Target, a DUF3805 domain-containing protein from Gammaproteobacteria: MNQFYGKNWKIDLLPDWTGEHEEECSLVFHSEGIGALQISSYSKDGAVTDEDLKGLAQEHLEAGAKLIDVEAGDFKGFTLAFGVKGEFWQLWYVANGPRALFMTYNCDESDRADLPPTF

Starting binder, a 120-residue nanobody: DVQLVESGGGLVQAGGSLRLSCAASGFTFSKNRMYWGRQAPGKGREWVSMITSRGGSAAYASSVKGRFTISRDNAKNTLYLQMNNLKPEDTALYYCAKMNVENFTPSMSWGQGTQVTVSS

Backbone model:
Amino acid sequence: MNQFYGKNWKIDLLPDWTGEHEEECSLVFHSEGIGALQISSYSKDGAVTDEDLKGLAQEHLEAGAKLIDVEAGDFKGFTLAFGVKGEFWQLWYVANGPRALFMTYNCDESDRADLPPTF
Amino acid sequence: DVQLVESGGGLVQAGGSLRLSCAASGFTFSKNRMYWGRQAPGKGREWVSMITSRGGSAAYASSVKGRFTISRDNAKNTLYLQMNNLKPEDTALYYCAKMNVENFTPSMSWGQGTQVTVSS
């Protein structure tokens, strides 16, 4: 099991999964996989609150998305999912102190048997 | 403004080949992973292939693996799809795409598409 590290996070990679850093985000994907996980990290002065995280997800909340509490290592927050025109999206909004992660995963709706990575 | 302009489609007989191009502008092409998708008549859009921003890795839908090859030329801001051994079921409008994130809300930008028609 290989570990893939970002500035403020790590994730265990399953066999045949690849991690790649881009300038403003990181990607985790499989060569025959349907989707890719994108990971973006952010910081603020002072602790990131639940209200801060919900503010980031406001458009989805107004559309009726249901939030599910989640913990990913030292990060806590919520996840939500939605479908648009045959696309499946899963989003995570999590924080640890002054640091936040925004993660997205997308694939075709027919292929949503996905294995989300853990922190 | 993101612009994605596909070209290279056309009519081809089964077993034939085509090479699609996608000219990209309005964003930093070399920093973005890119996608090809397609939409057959009366069906939803499906993804076909993805290539990482540097072009080091690619993924393919099982229906096209071994027949299609995605590539990119970051100096020319152009994405390619080489399609070999084409079948009638490959008939579709082919789109290139990129993911956007605005205000922590993801979406896809799609081009207008180029038609590929494979006759038996």

The site covered target strands bearing hydrophobic residues such as Phe29, Tyr42, Trp89 and Phe102, an acidic stretch from Glu20 to Glu24, and a helix carrying Leu56, Glu59 and His60. All structures and binding changes came from computational prediction, not measurement. Residues were numbered sequentially along each chain, without an antibody scheme.

## Candidate 1

Computed for tyrosine 35 to phenylalanine in CDR1 with threonine 105 to alanine in CDR3: weaker binding than the start. Each mutation removed a hydroxyl, but neither design could be placed reliably on the target, so contacts offered no explanation. The start remained the baseline.

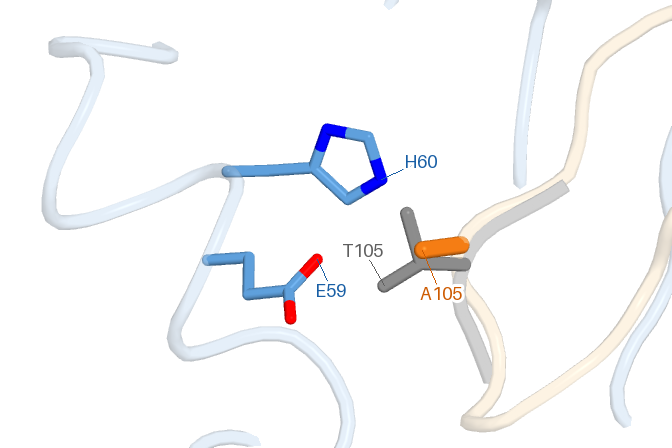
Threonine 105 to alanine near target Glu59 and His60, with the old side chain gray, the new one orange and target residues blue. Only one of the repeated predictions is pictured each time, with dashes for its possible hydrogen bonds; a bond that most other predictions lack is treated as absent in the text.

## Candidate 2

Serine 53 to alanine in CDR2 with serine 107 to tyrosine in CDR3 likely favored complex formation. The binder now adopted a defined pose, with Ala53 grazing target Glu22 and Tyr107 grazing target Trp89. Such light contacts did not explain the gain. Both mutations entered the baseline.

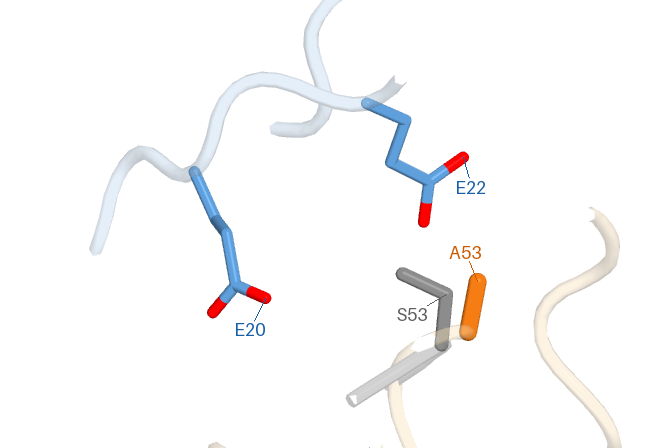
Serine 53 to alanine, with target Glu20 and Glu22.

## Candidate 3

With proline 106 to methionine and methionine 108 to leucine introduced in CDR3, predicted affinity fell sharply. Pro106 had rested against target Trp89, Leu91 and Thr104, and Met108 against the same tryptophan. The variant had no reliable placement. Losing the rigid proline ring may have loosened the loop, though the branched leucine could also have fitted poorly.

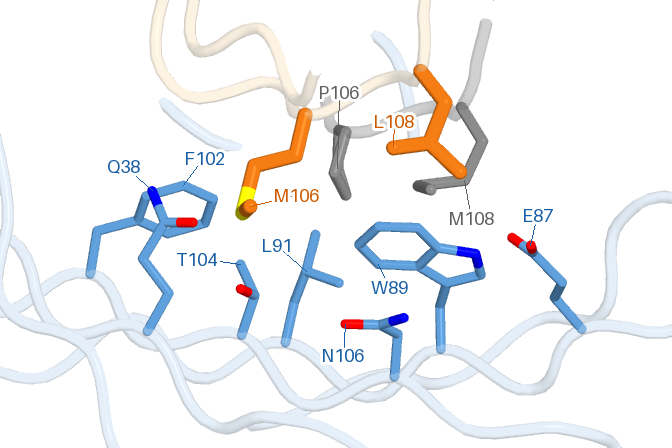
Proline 106 to methionine and methionine 108 to leucine, with target Trp89, Leu91 and Thr104.

## Candidate 4

Glycine 55 to arginine in CDR2 gave a predicted affinity gain. Glycine had made no lasting contact, whereas Arg55 lay against target Glu20 and formed a backbone hydrogen bond to it. A long, positive side chain plausibly suited this acidic edge, although no salt bridge appeared. The mutation was carried forward.

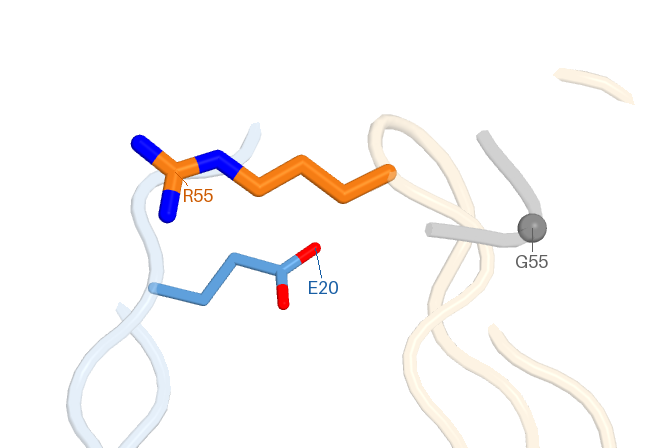
Glycine 55 to arginine beside target Glu20, with the old binder laid onto the new pose.

## Candidate 5

The variant with arginine 54 to phenylalanine in CDR2 and valine 101 to isoleucine in CDR3 was predicted to bind about as well as the baseline. Either residue at 54 only brushed target Glu20 and His21. The larger Ile101 settled against target Phe102, which valine had merely skimmed, without net benefit. Neither mutation was kept.

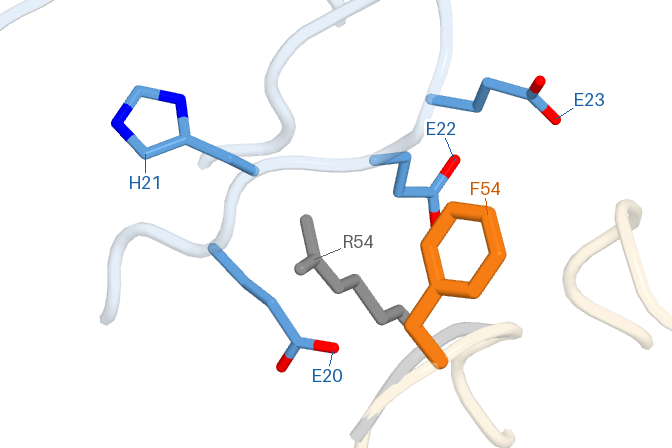
Arginine 54 to phenylalanine, with target Glu20 through Glu23.

## Candidate 6

Computed for arginine 55 to lysine with serine 57 to tryptophan, both in CDR2: much weaker binding. Both original residues had hydrogen-bonded to target Glu20, and the variant found no dependable pose. Since lysine preserved the charge, the bulky tryptophan seemed the likelier cause, but it was not tested alone.

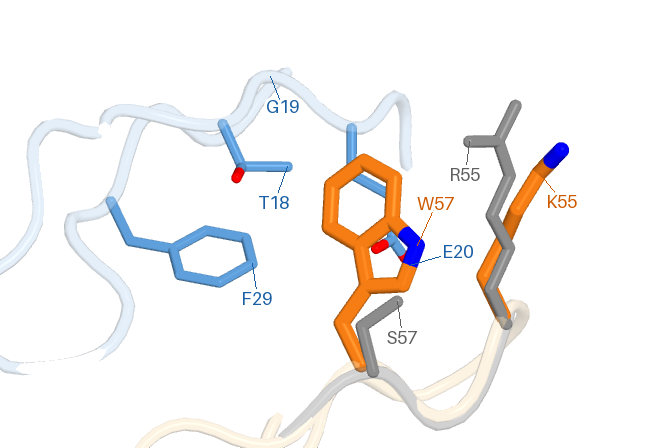
Arginine 55 to lysine and serine 57 to tryptophan, laid onto the earlier pose near target Glu20 and Phe29.

## Candidate 7

Asparagine 32 to aspartate in CDR1 with methionine 99 to proline in CDR3 likely promoted complex formation. Position 32 made no stable contact either way, and Pro99 gave up methionine's packing against target Gln38, Trp89 and Thr104.

Elsewhere, binder Arg54 gained a backbone hydrogen bond to target Glu22, and binder Trp110 packed against target Glu87. The binder's Arg33 lost its salt bridge to target Glu22, while its Met50 and Thr52 lost packing against target Leu27 and Glu20, respectively. The benefit was probably indirect, perhaps through loop shape. Both mutations joined the baseline.

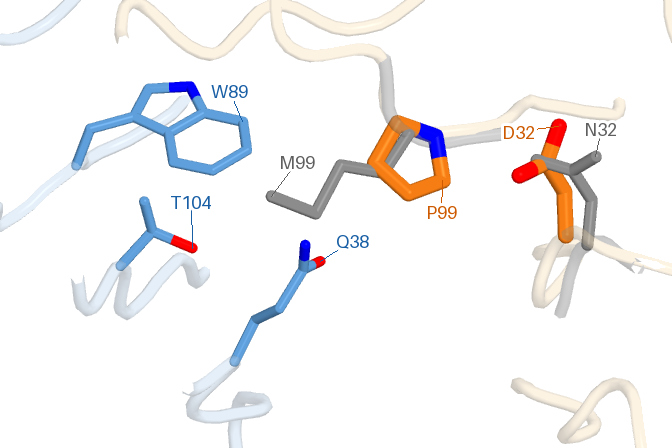
Methionine 99 to proline and asparagine 32 to aspartate, with target Gln38, Trp89 and Thr104.

## Candidate 8

With asparagine 103 to leucine introduced in CDR3, modelled affinity fell. Asn103 had lightly touched target Leu56 and Glu59, whereas leucine grazed target Phe102. Neighboring contacts rearranged: binder Val101 moved from target Phe102 to Gln38 and Trp89, and binder Pro106 left target Thr104. The hydrophobic replacement may have shifted how the loop sat.

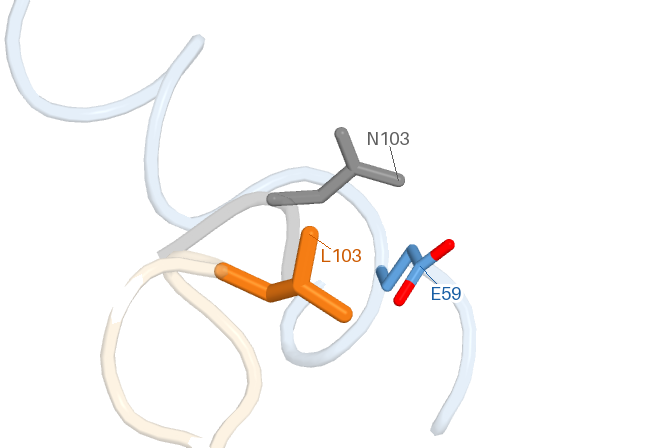
Asparagine 103 to leucine, with target Glu59.

## Candidate 9

Alanine 53 to lysine with alanine 59 to leucine, both in CDR2, gave a large predicted affinity loss. Ala53 had made a backbone hydrogen bond to target Glu22, and Ala59 had sat against target Ser31. No convincing pose remained. Lysine might have suited the nearby acids, but either larger side chain could have crowded the interface.

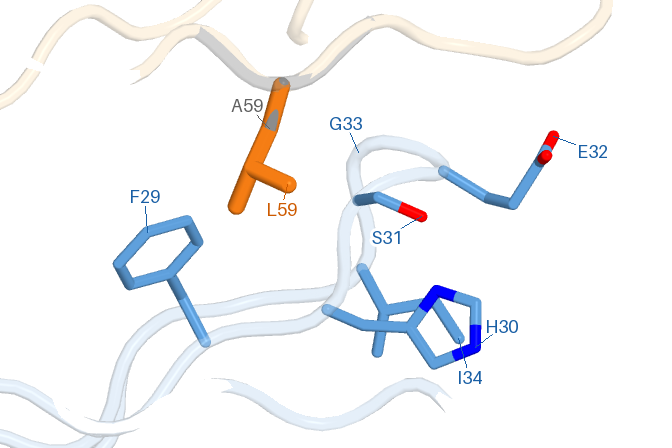
Alanine 59 to leucine, laid onto the earlier pose beside target Phe29 through Ile34.

## Candidate 10

The threonine 105 to valine variant was predicted to bind about as well as the baseline. Thr105 had hydrogen-bonded to target Glu59 and His60. Valine, similar in shape but lacking the hydroxyl, packed against both instead, suggesting that those bonds were replaceable. Threonine stayed.

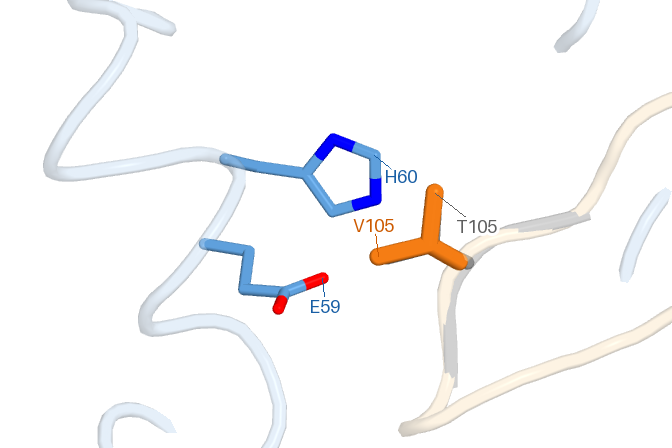
Threonine 105 to valine, with target Glu59 and His60.

## Candidate 11

Computed for threonine 105 to asparagine with tyrosine 107 to phenylalanine: essentially unaltered binding. Asparagine preserved the hydrogen bonds to target Glu59 and His60, and either ring at 107 only skimmed target Trp89. The tyrosine hydroxyl therefore seemed to add little. The baseline stood.

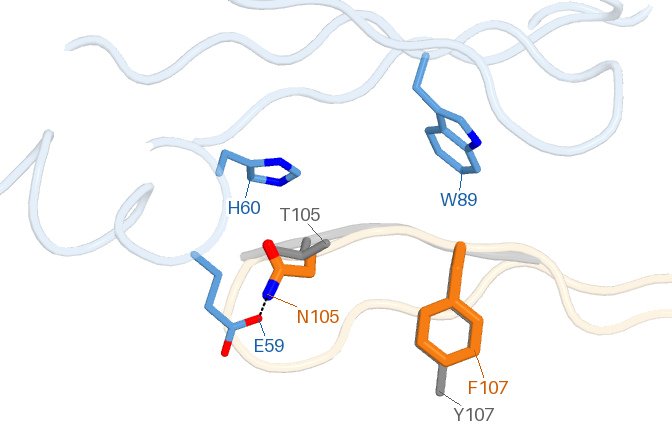
Threonine 105 to asparagine and tyrosine 107 to phenylalanine, with target Glu59, His60 and Trp89.

## Candidate 12

Threonine 52 to arginine in CDR2 with phenylalanine 104 to glutamine in CDR3 likely disfavored complex formation strongly. Arg52 replaced a hydrogen bond to target Glu20 with a salt bridge, while binder Lys31 lost its bridge to target Glu23. Phe104 had nestled among target Tyr42, Leu56 and Phe102; glutamine lost the Tyr42 contact and added a backbone hydrogen bond to target His60. A polar amide probably suited this hydrophobic patch poorly, though arginine may have shared the blame.

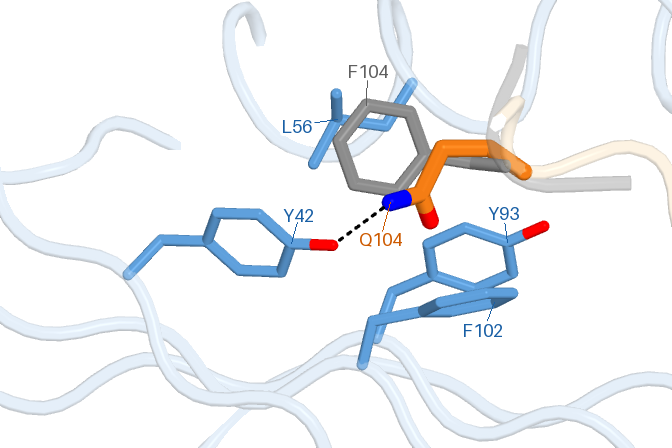
Phenylalanine 104 to glutamine, with target Tyr42, Leu56, Tyr93 and Phe102.

## Candidate 13

With serine 57 to phenylalanine and proline 106 to methionine introduced, predicted affinity dropped steeply. Ser57 had hydrogen-bonded to target Glu20, and Pro106 had fitted against target Phe82, Trp89, Leu91 and Thr104. The variant could not be positioned with confidence. This echoed candidates 3 and 6, again without separating the effects of bulk at 57 and flexibility at 106.

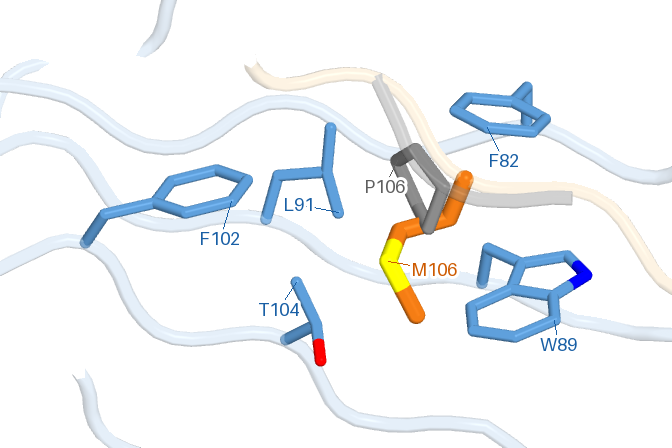
Proline 106 to methionine, with target Phe82, Trp89, Leu91 and Thr104.

## Candidate 14

Alanine 53 to tyrosine with phenylalanine 104 to tyrosine gave a predicted affinity loss. Tyr104 retained phenylalanine's packing and its backbone hydrogen bond to target Tyr93. Tyr53 bonded to the backbone of target Glu23, but binder positions 53 and 54 lost their backbone bonds to target Glu22. That pointed toward a disturbed CDR2, without excluding a cost from the hydroxyl at 104.

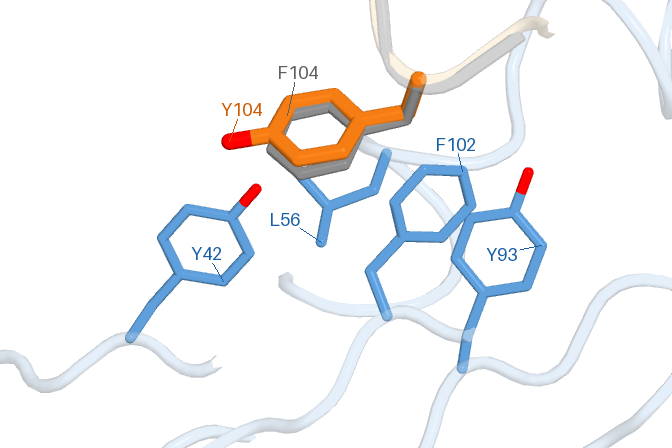
Phenylalanine 104 to tyrosine, with target Tyr42, Leu56, Tyr93 and Phe102.

## Candidate 15

The variant with arginine 33 to leucine in CDR1 and proline 99 to methionine was expected to bind less avidly than the baseline. Leu33 kept contact with target Leu27 and reached Cys25, but lost arginine's hydrogen bond to target Gln38. Met99 recovered its former packing, to no net advantage. Either the missing bond or a more flexible CDR3 could have been responsible.

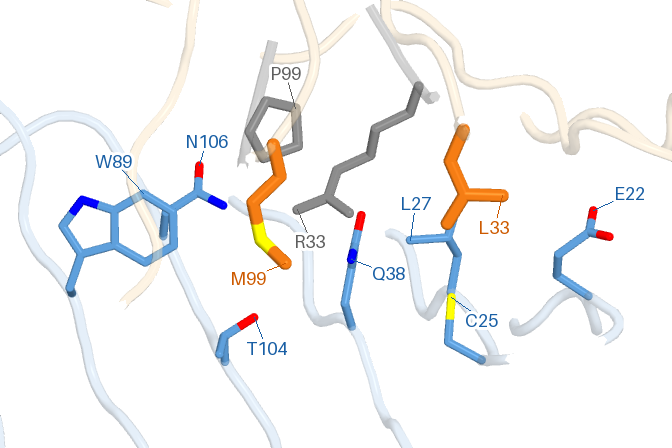
Arginine 33 to leucine and proline 99 to methionine, with target Cys25, Leu27, Gln38 and Trp89.

## Candidate 16

Computed for threonine 105 to lysine with methionine 108 to phenylalanine: roughly unchanged binding. Lys105 stayed against target His60 without threonine's hydrogen bonds. Phe108 covered target Glu87 and Trp89, as methionine had, and extended to target Asn106, while binder Trp110 lost its hydrogen bond to Glu87. The mutations were either tolerated or offset each other, and neither was kept.

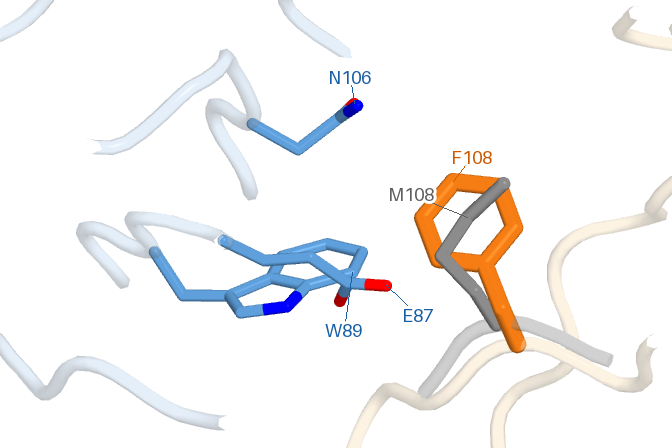
Methionine 108 to phenylalanine, with target Glu87, Trp89 and Asn106.

## Candidate 17

Alanine 53 to tyrosine with phenylalanine 104 to valine likely hindered complex formation severely. Tyr53 behaved as before, but Val104 left target Tyr42, Leu56, Tyr93 and Phe102 for Glu59 and His60. Candidate 14 differed only in having tyrosine at 104 and fared less badly, so the extra loss traced to valine, probably too short to fill the patch.

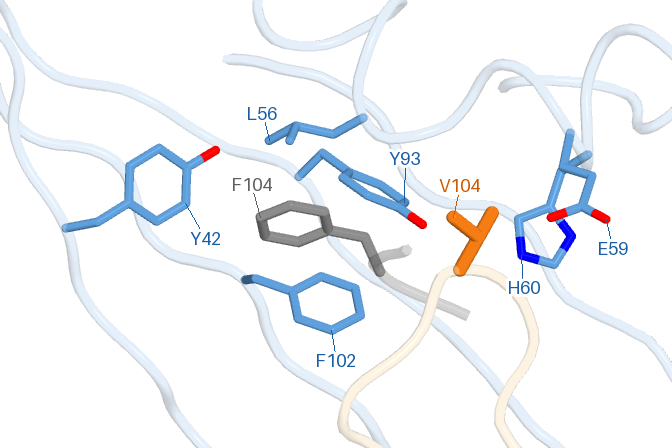
Phenylalanine 104 to valine, with target Tyr42, Leu56, Glu59, His60 and Phe102.

## The best design and what the target favored

Candidate 7 ranked best overall: DVQLVESGGGLVQAGGSLRLSCAASGFTFSKDRMYWGRQAPGKGREWVSMITARRGSAAYASSVKGRFTISRDNAKNTLYLQMNNLKPEDTALYYCAKPNVENFTPYMSWGQGTQVTVSS

It carried asparagine 32 to aspartate, serine 53 to alanine, glycine 55 to arginine, methionine 99 to proline and serine 107 to tyrosine. Its predicted binding was far better than the start's, with moderate confidence in the modelled interface.

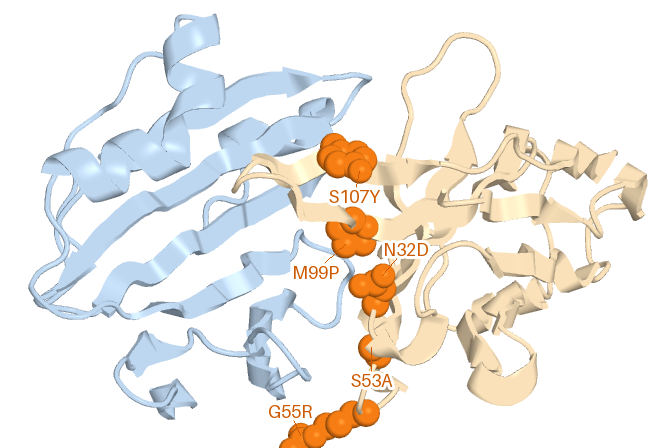
The whole final complex, with the target pale blue, the binder pale orange and side chains differing from the start as orange spheres.

In CDR3, the predictions favored an aromatic ring at 104 against target Tyr42, Leu56 and Phe102. Paired mutations also suggested proline at 106 and methionine or phenylalanine at 108, both over target Trp89. Asparagine outperformed leucine at 103, whereas 105 accepted threonine, valine, asparagine or lysine. Pro99 and Asp32 helped as a pair without steady contacts of their own.

Along the acidic stretch, the predictions favored arginine over glycine at binder position 55 and, less certainly, small residues at 52, 53 and 57 that hydrogen-bonded to target Glu20 and Glu22. Binder Arg33 bonded to target Gln38. The binder's Lys31, Trp47, Tyr60, Lys65 and Trp110 added polar contacts but were never varied. The predictions argued against a short or polar aliphatic side chain at 104 and, on paired evidence alone, against methionine at 106 or added bulk at 52, 53, 57 and 59.